A glutamate on a helix of the target, an HxlR family transcriptional regulator from Actinomycetes, faces CDR1 and CDR2 of the starting nanobody. All structures and binding effects described here are computed, and none has been measured.

Target sequence: MMVSASTAQPTAEVTPRTCDAELTRAFGFLGKRWTGVLMGTLIQGAAGYAELKRALGISDATLTDRLAELTEAGLVARTVDPGPPVTVSYGLTEDGFALSPALEALVTWARHHLKSEDGK

Starting nanobody: QVQLQESGGGLVQPGGSLRLSCAASGFTFSSYRMYWVRQAPEKGLEWVSVISARTGTAYYADSVKGRFTVSRDNAKNTLYLQMNSLKPEDAAQYYCAKLEPVSPGEYTLVRGQGTQVTVSS

This is the structural model for those sequences.
């Protein structure tokens, strides 16, 4: 190893800017339309498809796609309760719930630092 | 095979407290995240809380946040829900639950018989 972590010295001068790979991955994911808002809605609890569509005002095609993506990512689980009555709900997995502190921080920041649509 | 048995429900006045328990058997309890869900008459199932298998990290629906505390004792295979500052809208049949995988990303809810919580003056 040409430089070990214990002997590495960052320069006091300018270093080239780099993009954190994990930040890039997180915003590649959350930056997709509706993803963050859907996750934030599900933090409130699991919900059926119709309830999510109504809450978000989102098209069927987009909601279906986002739920499929979140399920594949392991952040959302589609759960069938046999009933009666039989119900289908979408809820966060443990990995999905782990996003909660970050979303709460974003909400707080937006409340204080971004103009709301209602503040026309 | 999987057995979940809830207890600790009852009648309480608004502002009161109850502690629910759930005895689990037939699976490796310490390996599964566990859920509390509830259902009021003629209403859909509402998910109340989840607690992780290993860290004990817990998450709550907004309607109960700050009032309810989920916990687990992996040595006793027992899940708990401490309910404080109870409101009439909390009245429901409460179930402890786990998710059983059916296929990738799809689960069946496995719950016990439930325990009734009634909140009235």
């Amino acid at each position: 190893m040409m430089v070990s972590a214990s002997t590495a010295q960052p320069t006091a001068e300018v270093t080239p800017r780099t993009c954190d790979a994990e930040l890039t991955r997180a915003f590649g994911f959350l930056g997709k339309r509706w993803t963050g808002v859907l996750m934030g809605t599900l933090i409130q609890g699991a919900a059926g498809y119709a309830e999510l569509k109504r809450a978000l005002g989102i098209s069927d095609a987009t909601l279906t796609d986002r739920l499929a993506e979140l399920t594949e990512a392991g952040l959302v689980a589609r759960t069938v309760d046999p009933g009666p009555p039989v119900t289908v709900s979408y809820g966060l997995t443990e990995d999905g719930f782990a996003l909660s502190p970050a979303l709460e921080a974003l909400v707080t920041w937006a409340r204080h630092h971004l103009k709301s649509e209602d503040g026309k | 095979q999987v057995q979940l048995q809830e207890s600790g429900g009852g009648l309480v006045q608004p502002g009161g407290s109850l502690r629910l328990s759930c005895a689990a058997s037939g699976f490796t309890f310490s390996s599964y995240r566990m859920y509390w869900v509830r259902q009021a008459p003629e209403k859909g199932l509402e998910w109340v809380s989840v607690i992780s298998a290993r860290t004990g990290t817990a998450y709550y629906a907004d309607s109960v946040k700050g009032r309810f505390t989920v916990s687990r004792d992996n040595a006793k295979n027992t899940l708990y829900l401490q309910m404080n500052s109870l409101k009439p809208e909390d009245a429901a049949q409460y179930y402890c639950a786990k998710l059983e995988p059916v296929s990738p990303g799809e689960y069946t809810l496995v719950r016990g018989q439930g325990t009734q919580v009634t909140v009235s003056s």

Numbering runs sequentially along each chain, not by an antibody scheme. The glutamate, target E94, meets binder R33 and S52, while nearby target F97 lies against binder V50 and Y59. CDR3 pairs backbone to backbone with a target strand at R78 and V80, and binder framework residue R111 forms a salt bridge with target D81. Each candidate is built on the best design so far, the template.

The first candidate carries R33Q and is predicted to bind much more tightly. The arginine rested against target E94, whereas the glutamine reaches both E94 and F97. The backbone of binder A53 gains a hydrogen bond to target E94, and binder W47 loses contact with target T79. A shorter, neutral side chain may let the loops settle against the helix. This candidate becomes the template.

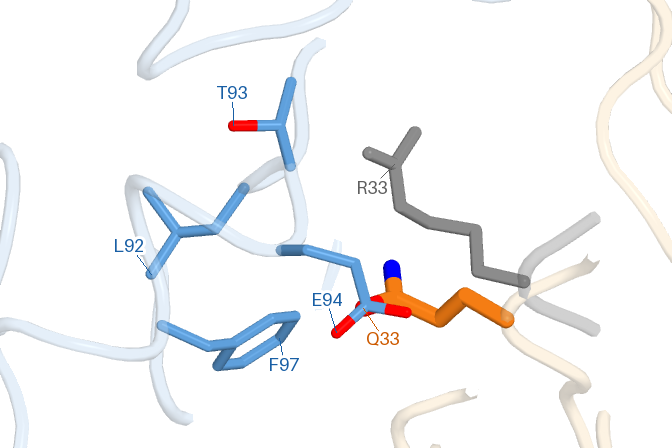
R33Q beside target L92, T93, E94 and F97, with the old side chain gray, the new one orange and target residues blue. These views use one predicted model apiece and draw its polar contacts as dashes; some don't hold up in repeat predictions, and the text doesn't count them.

For Q33R/Y107P, the predicted effect is strongly negative. No reliable binding arrangement emerges, so contacts cannot be compared. Besides undoing the previous gain, the pair removes the backbone NH at binder position 107, which probably disrupts pairing with target R78 and V80.

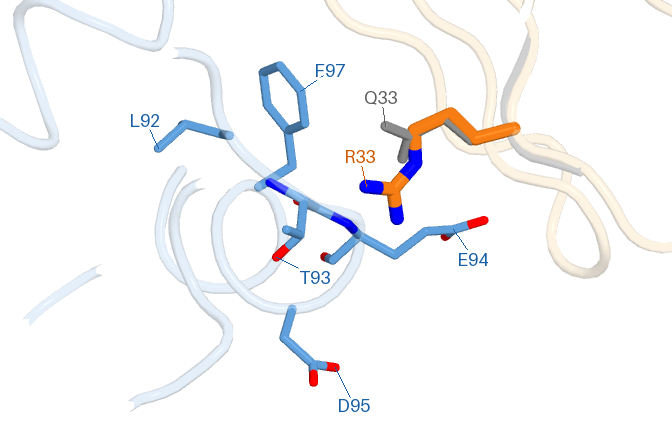
Q33R near target E94, D95 and F97, with the candidate laid onto the earlier design's pose.

With R54Y, the nanobody is predicted to bind much more weakly. Tyrosine contacts target E94 and A98 but gives up arginine's salt bridge to target D95. Backbone hydrogen bonding between binder L109 and target V80 also disappears, as does the bond from binder Y59 to target F97. Removing a positive charge beside an acidic patch is a plausible cause.

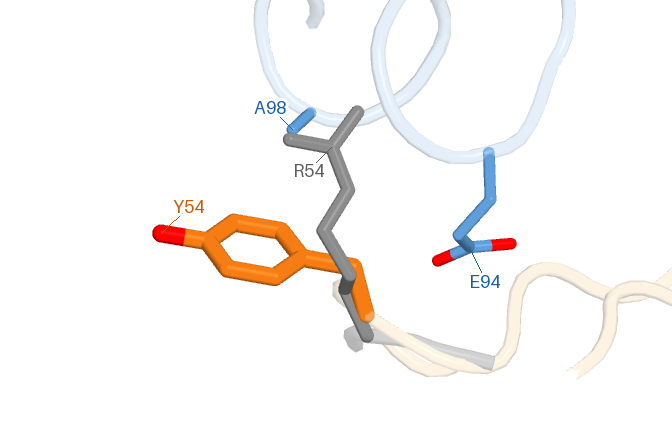
R54Y with target E94 and A98, the old binder laid onto the new pose.

E106D/Y107A has a large negative predicted effect. Aspartate keeps the salt bridge to target R78, but alanine lacks the tyrosine's contact with target A77, and its backbone no longer bonds to target V80. Looser strand pairing may be responsible, although the two mutations are not separated.

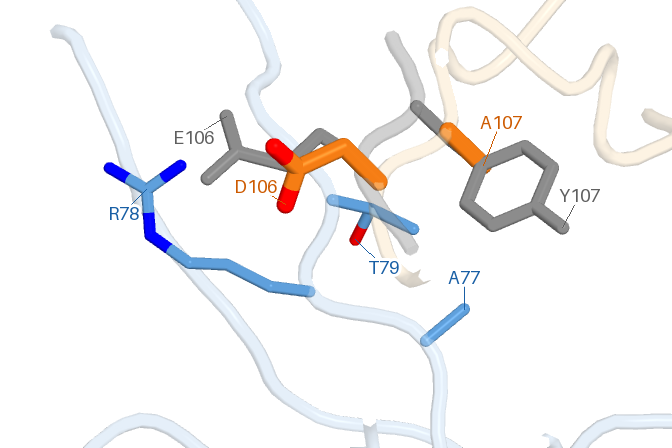
E106D/Y107A alongside target A77, R78 and T79.

The R54N/E106D candidate is predicted to bind more weakly. Binder D106 again pairs with target R78, while binder N54 only grazes target E94 and has no salt bridge to D95. The lost charge may matter, but a cost from the shorter acid cannot be excluded.

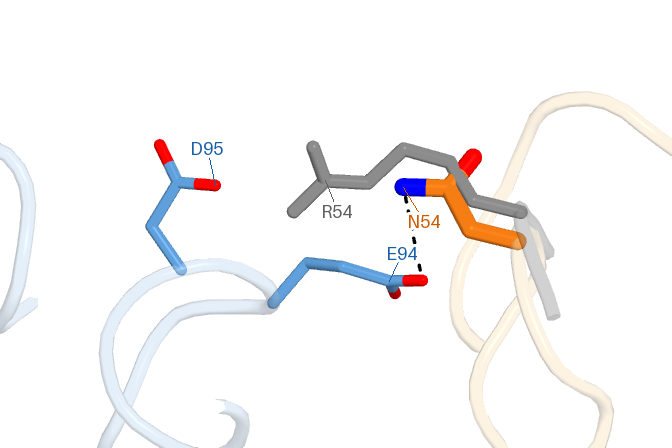
R54N next to target E94 and D95.

R54K leaves predicted binding essentially unchanged, and the template keeps its arginine. Lysine also loses the bridge to target D95 and makes little contact with target E94. This suggests that a positive charge near these acids counts for more than the particular salt bridge.

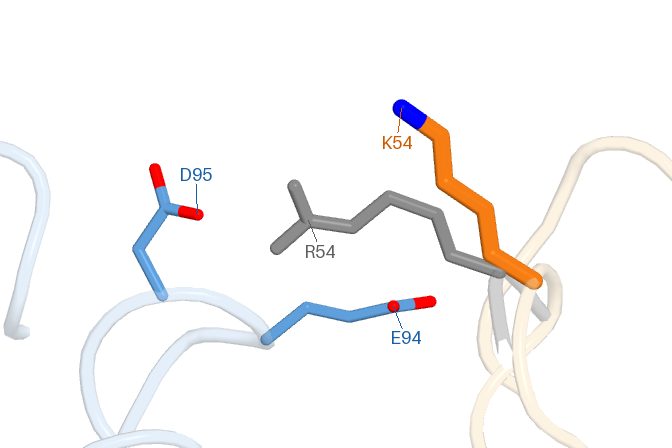
R54K next to target E94 and D95.

For A53P, the predicted effect is strongly negative. Alanine's backbone donates a hydrogen bond to target E94, whereas proline, lacking an NH, can only lean against it. The missing bond, perhaps together with a stiffer CDR2, is the likely cost.

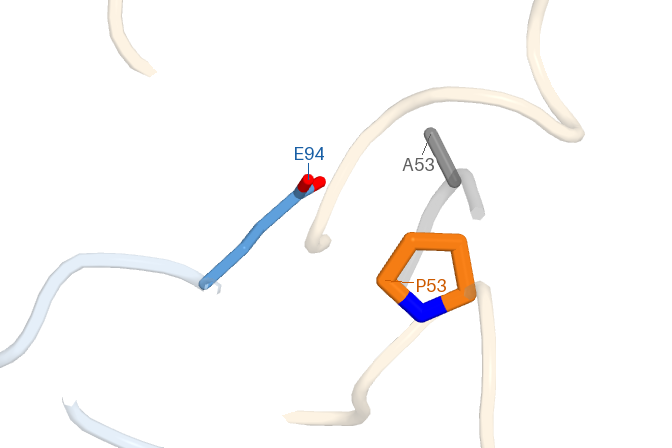
A53P with target E94.

S52Y/A53S is predicted to bind far more weakly. Binder S53 adds a side-chain hydrogen bond to target E94, while position 52 trades its bond to E94 for one to the backbone of target L92. The tyrosine also presses against target F97, which loses its contact with binder V50 and its hydrogen bond from binder Y59. The bulky ring may displace its neighbours, though neither mutation is tested alone.

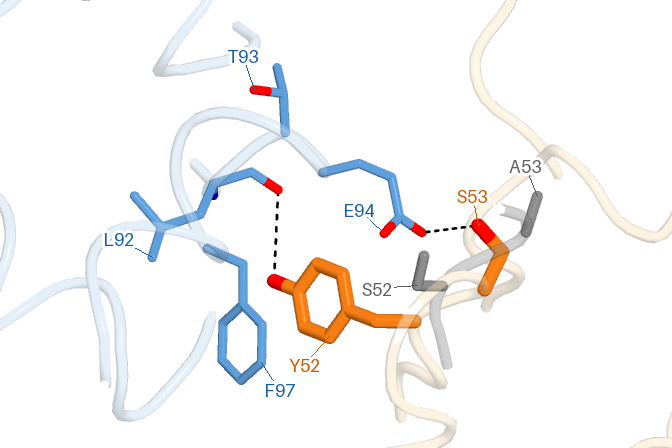
S52Y/A53S among target L92, T93, E94 and F97.

With E106Q/Y107N, the predicted effect is positive. Glutamine replaces the salt bridge to target R78 with a hydrogen bond. Asparagine preserves the backbone bonds to target R78 and V80 and lies against T79 instead of A77, and binder W47 regains target T79. Neutral amides appear to suit this strand, but the credit belongs to the pair. Both join R33Q in the template.

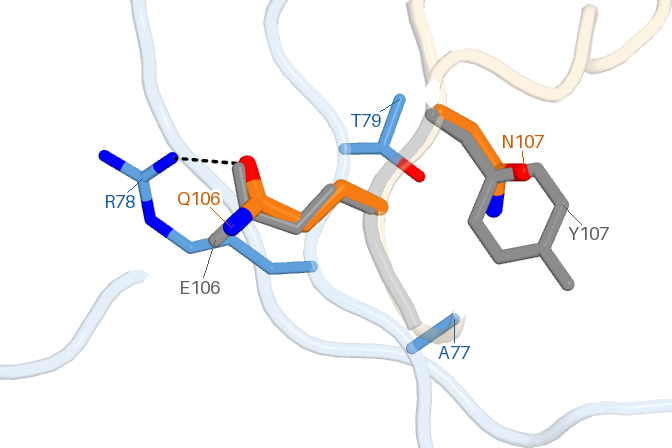
E106Q/Y107N alongside target A77, R78 and T79.

The candidate bearing Q33R/G105A is predicted to bind much more weakly, and it cannot be placed on the target with confidence. It gives up the glutamine that touched target E94 and F97, and adds a methyl group where glycine's backbone bonded to target R78. The returning arginine probably contributes, and alanine may restrict the loop's shape.

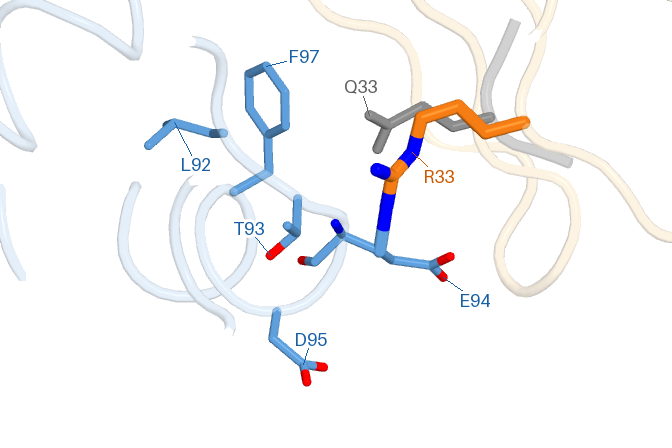
Q33R near target L92, T93, E94, D95 and F97.

T108S has a negative predicted effect. Threonine sits against target P82, while serine merely brushes target T79, V80 and P82. Threonine's extra methyl group seems to supply useful nonpolar contact with the proline ring, and its branching may also favor an extended backbone.

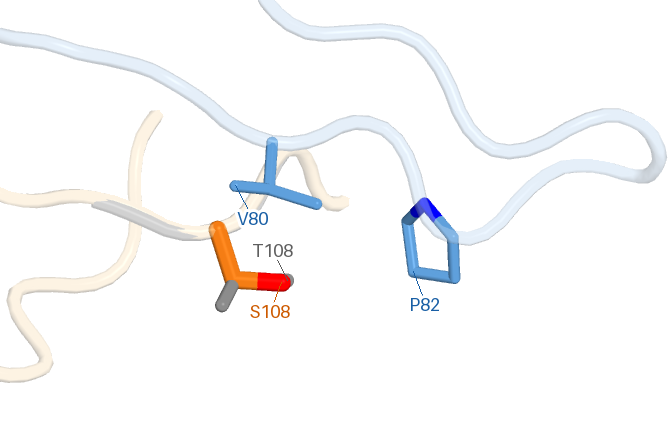
T108S beside target V80 and P82.

L109K is predicted to bind far more weakly. Leucine bonds through its backbone to target V80 and rests against target D81, but lysine yields no dependable model of the complex. Although a nearby aspartate might seem to invite a positive charge, target D81 already pairs with binder R111, and lysine may be costly to bury here.

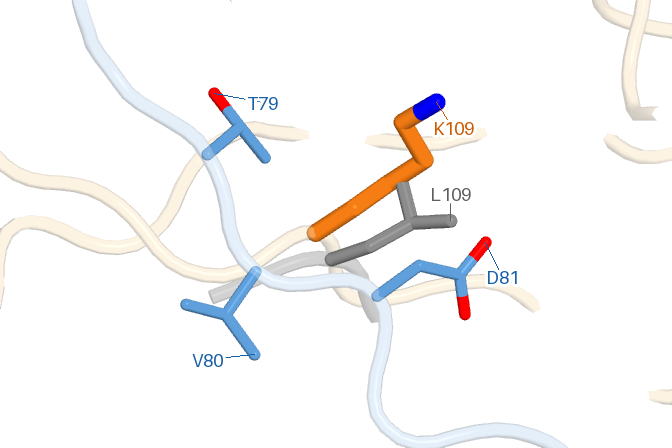
L109K with target T79, V80 and D81.

For Q106E/N107I, the predicted effect is negative. The salt bridge to target R78 returns, and isoleucine touches target A77 and T79 with the backbone pairing intact. In the binder's framework, however, L45 loses target D81, and W47 exchanges contacts with target T79 and S89 for a bond to target A46. These shifts may outweigh the local gains, but the contacts give no clear explanation.

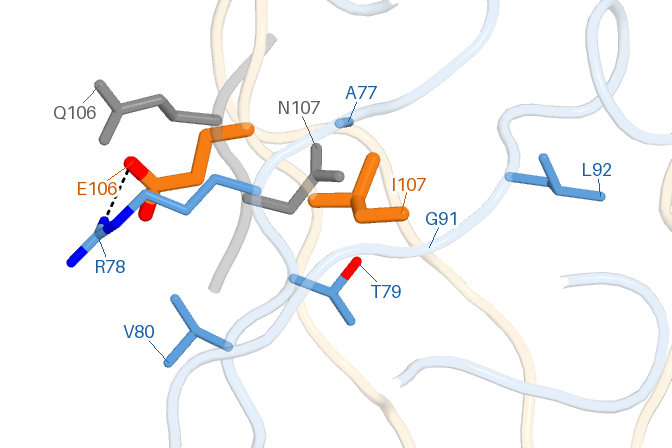
Q106E/N107I alongside target A77, R78, T79 and V80.

T108S/L109V is predicted to bind much more weakly. No trustworthy arrangement is found to compare with the template's contacts at target V80, D81 and P82. Since T108S alone has a milder cost, valine probably adds to it, perhaps by being too short to fill leucine's place.

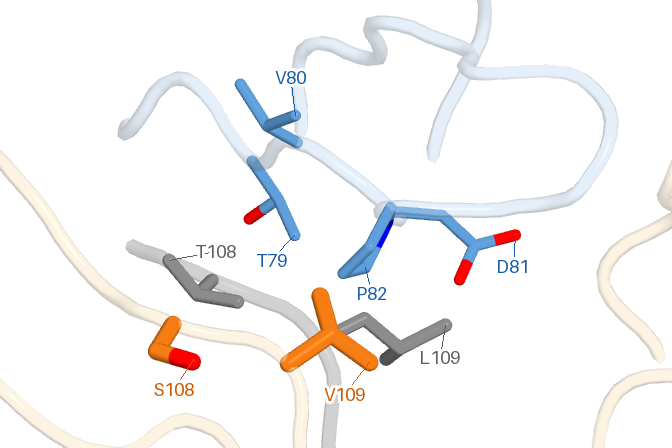
T108S/L109V near target T79, V80, D81 and P82, with the candidate laid onto the earlier design's pose.

R54Y, now on the template containing Q106 and N107, has a negative predicted effect. Arginine offered a backbone hydrogen bond to target E94 and a salt bridge to target D95, whereas tyrosine scarcely reaches E94. A new contact between binder L99 and target T79 does not compensate, again consistent with a preference for positive charge at binder position 54.

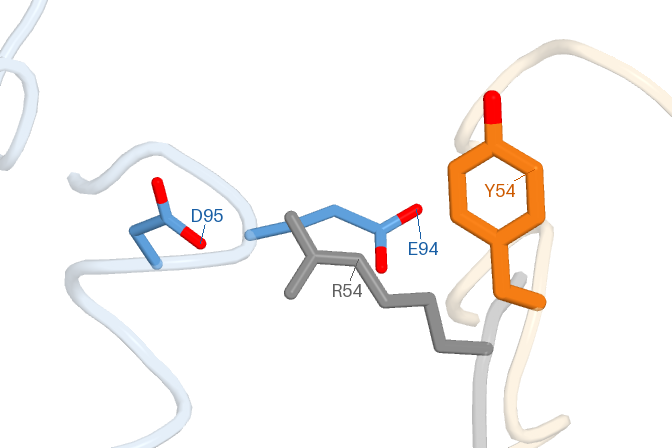
R54Y next to target E94 and D95.

The best design overall is R33Q/E106Q/Y107N. It is predicted to bind much more tightly than the starting nanobody, with moderate confidence in the modelled interface.

Final sequence: QVQLQESGGGLVQPGGSLRLSCAASGFTFSSYQMYWVRQAPEKGLEWVSVISARTGTAYYADSVKGRFTVSRDNAKNTLYLQMNSLKPEDAAQYYCAKLEPVSPGQNTLVRGQGTQVTVSS

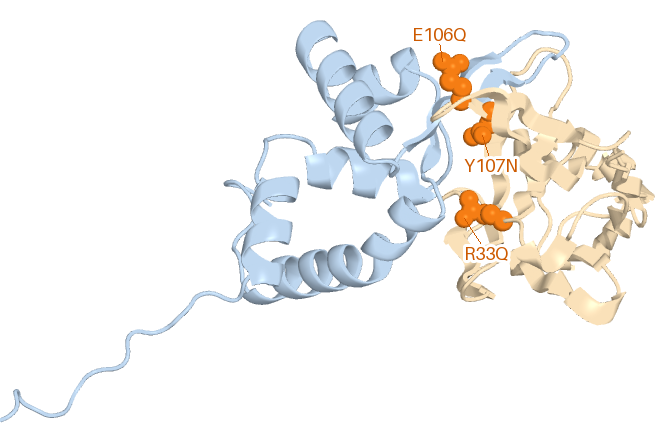
The whole final complex, with the target pale blue, the binder pale orange and the side chains from R33Q/E106Q/Y107N as orange spheres.

The predictions favor a binder that engages both the target helix at E94, D95 and F97 and the target stretch from R78 to P82. Against the helix, they favor glutamine over arginine at binder position 33, small residues at 52 and 53 that hydrogen bond to target E94, and arginine or lysine at binder position 54. Binder V50 and Y59 supply nonpolar contact with target F97.

Along the strand, they favor intact backbone pairing from binder positions 105, 107 and 109, with the amide pair Q106 and N107, threonine at 108 and leucine at 109. Binder framework residues L45, W47 and R111 complete the modelled interface, though they are not varied. The predictions argue against proline where a backbone NH is needed, an uncharged residue at binder position 54, serine at 108 and lysine at 109. Less certainly, because the evidence comes from paired mutations, they also disfavor a bulky ring at 52 and valine at 109.